Redesigning a nanobody against a Blautia nucleotidyltransferase domain-containing protein

The starting design is a nanobody whose three CDR loops rest on a helical face of the target, a nucleotidyltransferase domain-containing protein from Blautia. Every structure and verdict on binding here is computed, and none has been checked by experiment.

Target: MSKLMQDLIEEYVEAIKKIYGSHVRQIILYGSYARGDFRPDSDVDIMILVDMSDLELKAYAQQLSYMTYDFNMDNDLDIKPIAKSEEMESLF

Starting nanobody: QVQLQESGGGLVQAGGSLRLSCAASGSTDNIRTMGWYRQAPGKEREFVATISWTGRTRYADSVKGRFTISRDNAKNTVYLQMNSLKPEDTAVYYCAVKPWNFGGSPSRYRYWGQGTQVTVSS

Folding the sequences together gives this model.
Amino acid sequence: MSKLMQDLIEEYVEAIKKIYGSHVRQIILYGSYARGDFRPDSDVDIMILVDMSDLELKAYAQQLSYMTYDFNMDNDLDIKPIAKSEEMESLF
Amino acid sequence: QVQLQESGGGLVQAGGSLRLSCAASGSTDNIRTMGWYRQAPGKEREFVATISWTGRTRYADSVKGRFTISRDNAKNTVYLQMNSLKPEDTAVYYCAVKPWNFGGSPSRYRYWGQGTQVTVSS
């Protein structure tokens, strides 16, 4: 993965952290970028695991959607985020 | 919003240097991109340089190698070091800030300063 792409993904991760704050548990790159078989027009698949209920998670969907659209348009990218609930109580 | 205060403009001889500063105040925790644009008399405002939150820079071809943009995220301040100045660099220089879009309208994508005059005499 190029240095430019790494820098762009890092910038996008900072925006995720601004949206979800301390609720972010894990941010996972998957799909063709994780496998290394991506093409120039490949989607950038990102999973966001957050410590909140499914109901609470819905309150953030518009913020994630607006930020992702703007970031994709500015950088000629096709990032496709999926946010999923992962409450801390399930770990202990 | 964001208020922008530029400083460092002035009159300088060709070949000289100036350093512009722009401090952002107000709602600064969502600043994504900071940059500089310029407008010469009778011309449209043109891009000079931008710097992202992570430090990634872009420059107009006309200033590459002569101008350096930098930022101090702790002070919410962007700088433009202008070296080897030419009369063609004479313009009003504007600071610009682009926030993260977390659900705002397109009209809130960029804030502008009032501008600072740079005049390069031959």

Numbering runs sequentially along each chain. The binder's R32, R56 and K98 form salt bridges within an acidic patch made of target E11, D70 and D74. Its W100 and F102 cover a more hydrophobic stretch around target A15, I19, M67 and F71, while W53 and T54 lie against target E14 and E11. Each trial edits the baseline, the best design so far.

1. If we introduce R56->Y/K98->N/F102->Y, does predicted binding go down? Yes, it drops. In the baseline, CDR2's R56 pairs with target E11, CDR3's K98 pairs with target D74, and F102 rests on target K18, I19 and M67. The variant cannot be placed reliably. Losing positive charge beside acids is a plausible cause, but no edit is isolated.

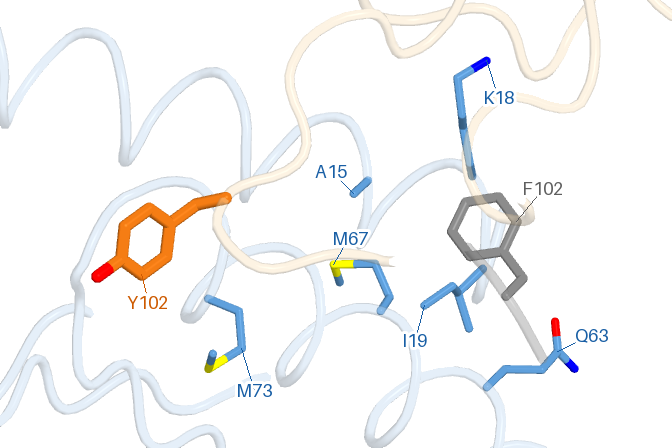
F102->Y overlaid on the earlier pose near target K18, I19 and M67, with the old side chain gray, the new one orange and target residues blue. Throughout, dashed lines are the polar contacts of just the one model drawn; the text follows the consensus of the predictions, so the two can differ.

2. Where does F102->V stand against the baseline in predicted binding? Behind it. No dependable pose emerges. Valine is still hydrophobic, but probably too short to span target K18, I19 and M67 as the ring does.

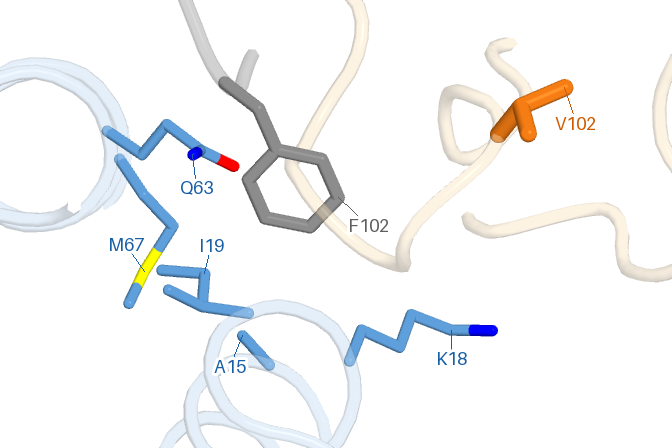
F102->V overlaid on the earlier pose, near target K18, I19 and M67.

3. Is any binding penalty expected from K98->H? Yes, a penalty, and the pose becomes uncertain. Histidine is shorter than lysine and mostly neutral, so it is unlikely to maintain the salt bridge to target D74.

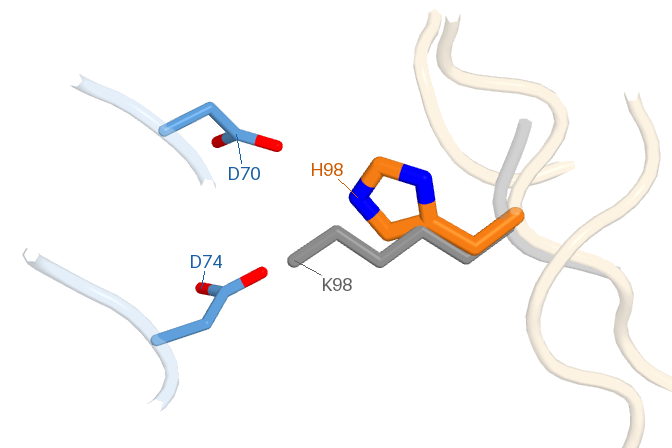
K98->H overlaid on the earlier pose, beside target D70 and D74.

4. Up, down or flat: modelled binding after R32->Y? Up. This CDR1 position trades salt bridges with target E11, D70 and D74 for hydrogen bonds to E11 and N75 and packing against E11 and F71. Binder S52 and T54 also gain hydrogen bonds to target E11, and R56 to target N75. A ring with a polar tip seems to suit this border between acidic and hydrophobic surface. Y32 joins the baseline.

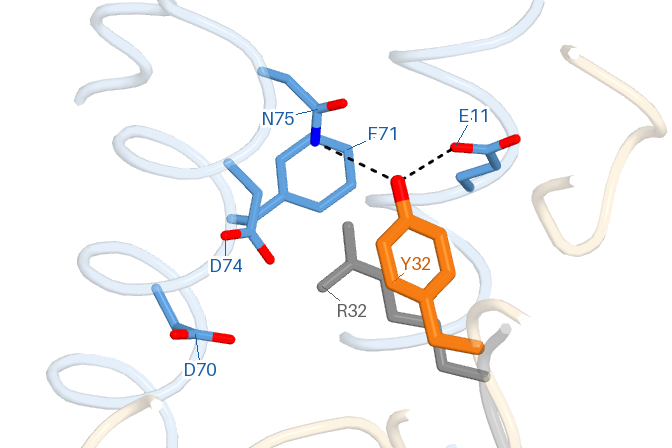
R32->Y among target E11, D70, F71, D74 and N75.

5. Does Y32->K/W53->Y/R56->N strengthen the binder's predicted hold? No, it gets much weaker, with no trustworthy pose. The edits remove the tyrosine on target F71, shrink the ring on target E11 and E14, and take away R56's salt bridge to E11. Their separate costs are unknown.

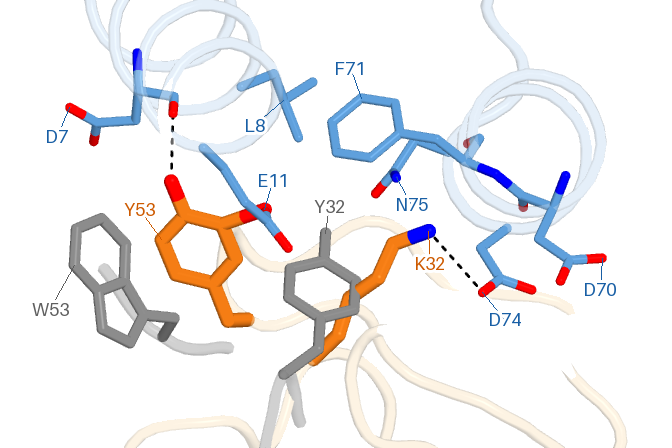
Y32->K and W53->Y, with target E11, F71 and N75 among the residues drawn.

6. What does W53->V do to predicted affinity? It lowers it sharply, and the binder finds no clear placement. The CDR2 tryptophan lies across target E11 and E14, and with its present neighbours a small valine apparently cannot make up for that broad surface.

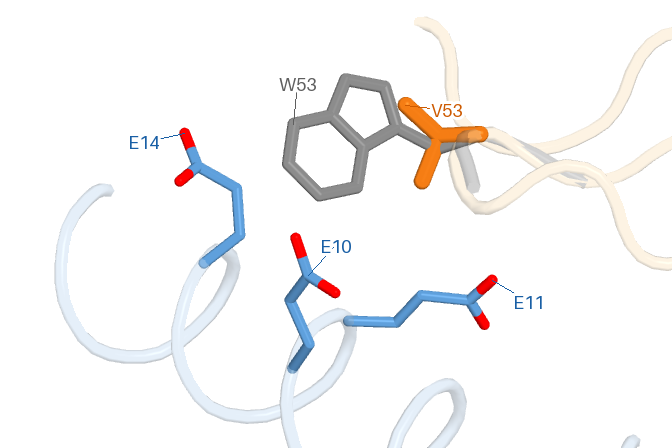
W53->V overlaid on the earlier pose, by target E10, E11 and E14.

7. With T54->H/N101->R/G104->Y, does computed binding fall? Yes, steeply. In the baseline, T54 hydrogen-bonds to target E11, while in CDR3 the backbones of N101 and G104 bond to target M67 and Y66. All the replacements are bulkier and may crowd these close approaches, though without a reliable pose that is conjecture.

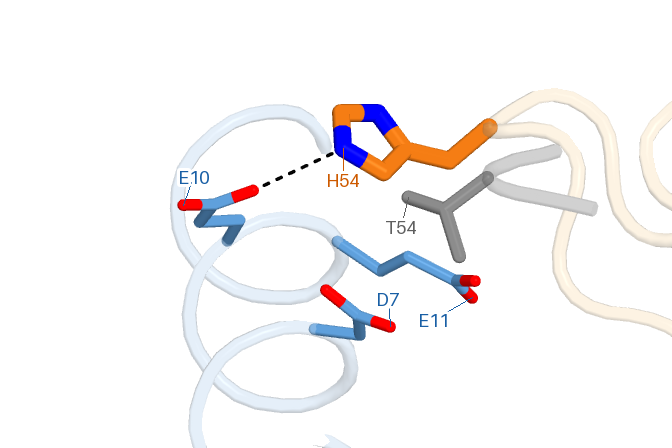
T54->H next to target D7, E10 and E11.

8. How does P99->L compare with the baseline in predicted binding? It comes out ahead. Neither residue touches the target consistently, but binder F102 now also reaches target Q63. Releasing proline's backbone constraint may let CDR3 settle better. L99 is carried forward.

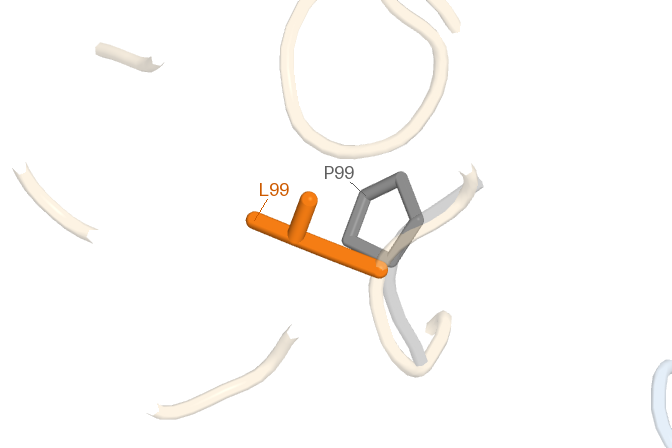
P99->L, with no target residue close enough to draw.

9. Does T54->V carry a predicted binding penalty? Yes, it does. Valine keeps the packing on target E10 and E11 but lacks the hydroxyl that bonds to E11. Binder Y32 also loses its bond to E11, and W53 its contact with E10. In this setting, the hydroxyl seems to support a wider network.

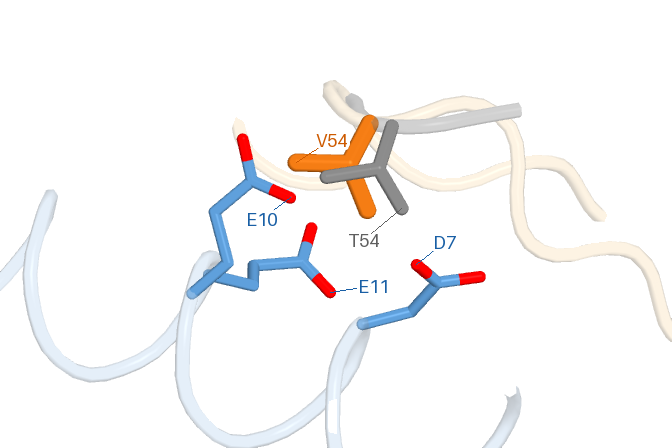
T54->V beside target D7, E10 and E11.

10. Is modelled binding up, down or flat after W100->F? Far down. The CDR3 tryptophan spans target E11, A15, K18, M67 and F71, whereas phenylalanine reaches only A15, K18 and I19. The binder shifts, and despite a new salt bridge from R58 to target D74, Y32 leaves target E11 and F71. The larger ring probably anchors the whole pose.

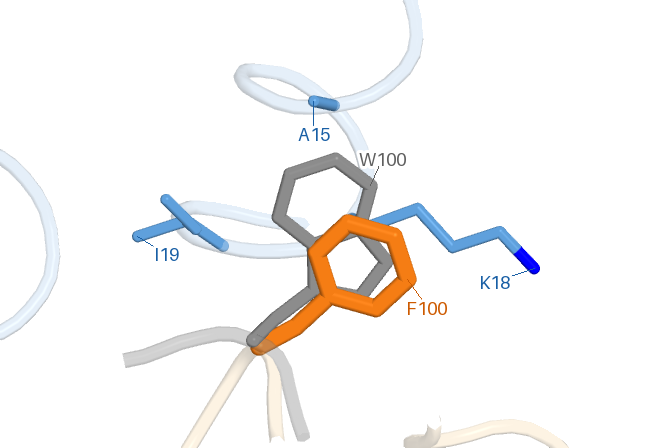
W100->F near target A15, K18 and I19, with the old binder overlaid on the new pose.

11. Is T54->V/R58->N/R110->Q expected to tighten the binder's grip? No, it loosens. V54 packs on target D7 and E11 and bonds to E11 only through its backbone, and Y32 again loses its bond there. Positions 58 and 110 make no lasting contact before or after, though losing their charge could reduce attraction to the acidic face.

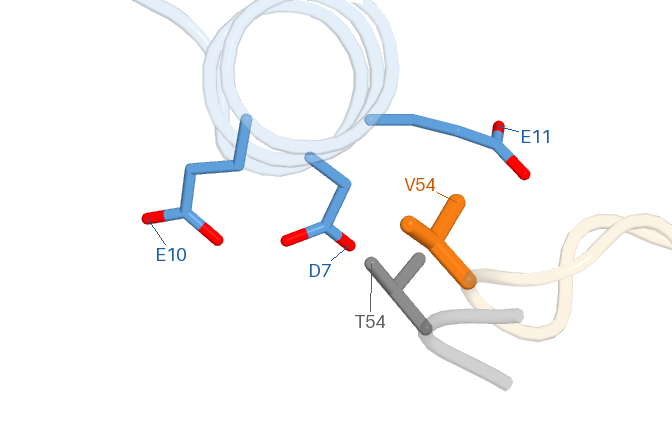
T54->V with target D7, E10 and E11.

12. What happens to computed affinity with K98->R? It falls a long way, and no convincing pose remains. The lysine bridges target D70 and D74, and arginine keeps its charge, so charge alone does not explain the result. The larger tip may fit poorly in this baseline.

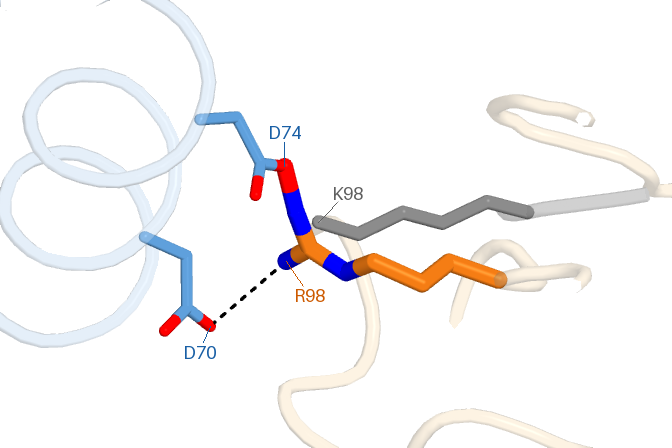
K98->R beside target D70 and D74.

13. If we make F102->Y, does predicted binding decline? Yes, heavily, leaving the placement unresolved. Phenylalanine sits against target K18, I19, Q63 and M67, and an added hydroxyl may be hard to accommodate on this largely greasy surface.

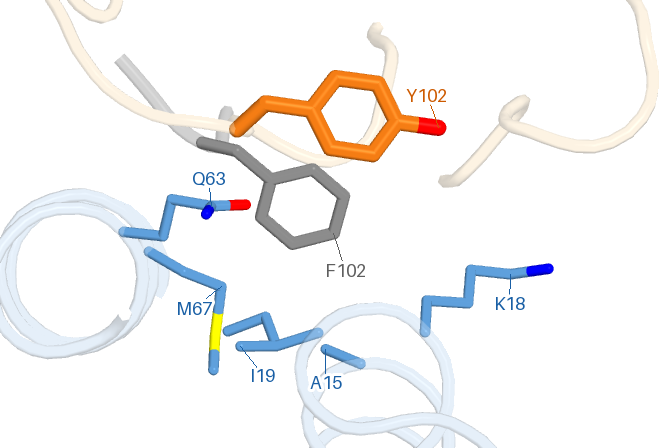
F102->Y overlaid on the earlier pose, near target K18, I19, Q63 and M67.

14. Where does G103->S place in modelled binding? Far behind the baseline, without a settled pose. The glycine only grazes target Y66, so contacts explain little. CDR3 may depend on its backbone freedom.

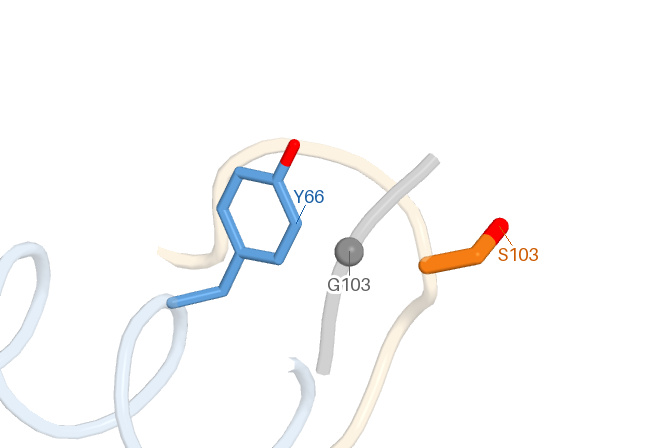
G103->S overlaid on the earlier pose, next to target Y66.

15. Any predicted binding penalty from K98->R/W100->F/G103->S? Yes, a large one, and no reliable placement. Each edit has already fared badly alone. Together they disturb CDR3's contacts with the target's acids, hydrophobic stretch and Y66, with no sign of compensation.

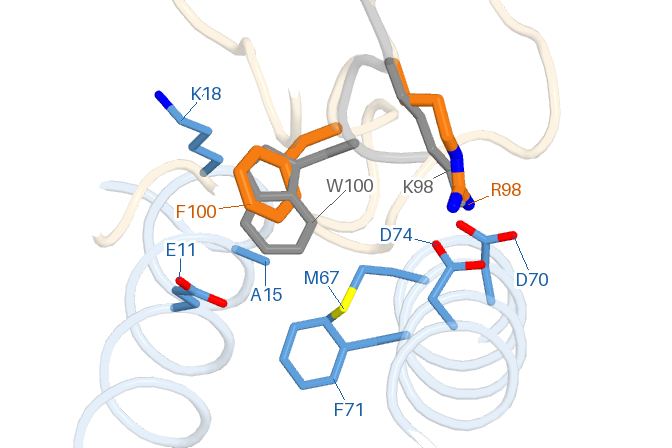
W100->F and K98->R overlaid on the earlier pose, near target A15, M67, D70, F71 and D74.

16. Up, down or flat for computed binding after Y32->N/T54->V/G103->S? Down, by a lot. N32 merely brushes target E11, giving up tyrosine's hydrogen bonds and its packing on target F71. V54 loses the bond to E11, S103 still only grazes target Y66, and F102 lets go of target Q63. The blame cannot be pinned on one edit.

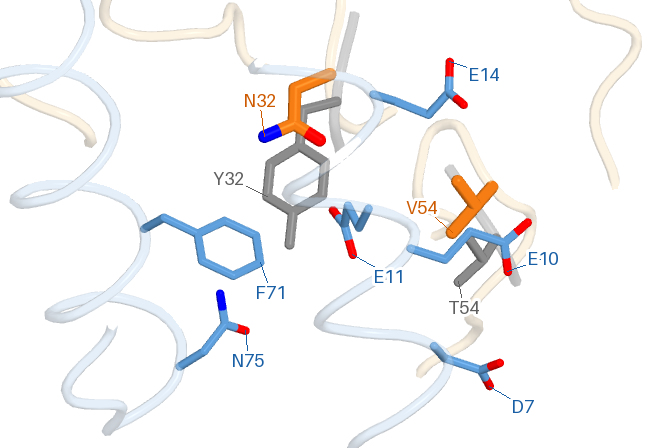
T54->V and Y32->N near target E10, E11, F71 and N75.

17. Does W53->V/T54->V/K98->R strengthen predicted binding? Yes, it does, although each edit loses on its own. V53 touches only target E14, V54 gives up its hydrogen bond but extends its packing to target D7, and R98 keeps the salt bridges to target D70 and D74. Binder S52 now packs on target E11, while Y32's bond to target N75 and W100's contact with target K18 disappear. A slimmer CDR2 may seat differently, but the contacts do not clearly explain the gain. The edits enter the baseline together.

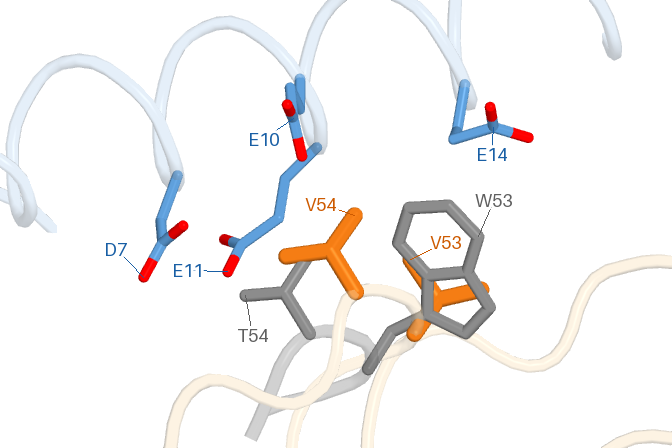
T54->V and W53->V against target D7, E10, E11 and E14.

18. What does Y109->S do to expected affinity? It lowers it greatly, and the pose becomes unreliable. Y109 has no persistent target contact, so the interface offers no explanation. The ring may brace CDR3 from within.

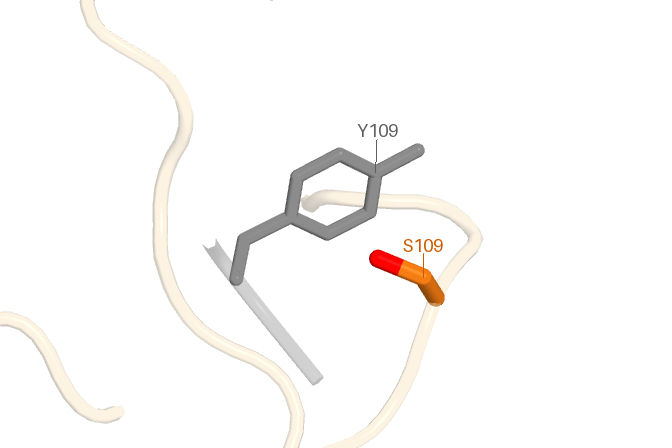
Y109->S overlaid on the earlier pose, with no target residue close enough to draw.

The best design overall comes from trial 17 and carries R32->Y/W53->V/T54->V/K98->R/P99->L. It is predicted to bind far better than the start, with a confidently modelled interface.

Final nanobody: QVQLQESGGGLVQAGGSLRLSCAASGSTDNIYTMGWYRQAPGKEREFVATISVVGRTRYADSVKGRFTISRDNAKNTVYLQMNSLKPEDTAVYYCAVRLWNFGGSPSRYRYWGQGTQVTVSS

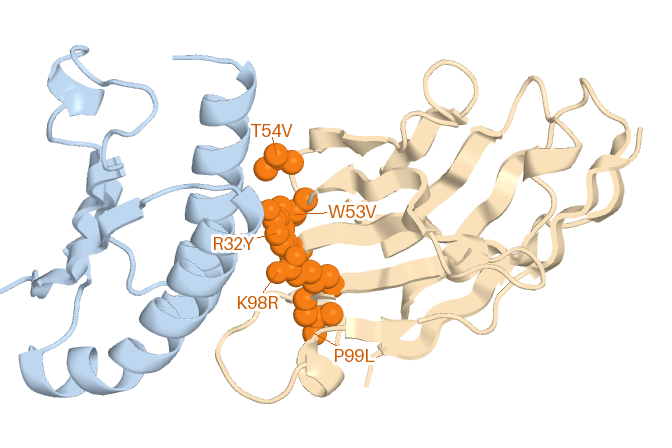
The whole final complex, target pale blue and binder pale orange, with side chains that differ from the start as orange spheres.

For this target, the predictions favor an aromatic core with polar and charged support. They prefer tryptophan at binder position 100 against target A15 and F71, phenylalanine at 102 against I19 and M67, and tyrosine at 32 to pack on F71 and bond to E11. Binder S52 and R56 also engage target E11, and a long, positive side chain at 98 meets target D70 and D74. Leucine is favored over proline at 99, probably for loop shape. Valines at 53 and 54 and arginine at 98 are favored as a set, but not singly. The predictions argue against shrinking the rings at 100 and 102, adding a hydroxyl at 102, dropping the charge at 98, or replacing G103 or Y109, which matter despite little or no contact with the target.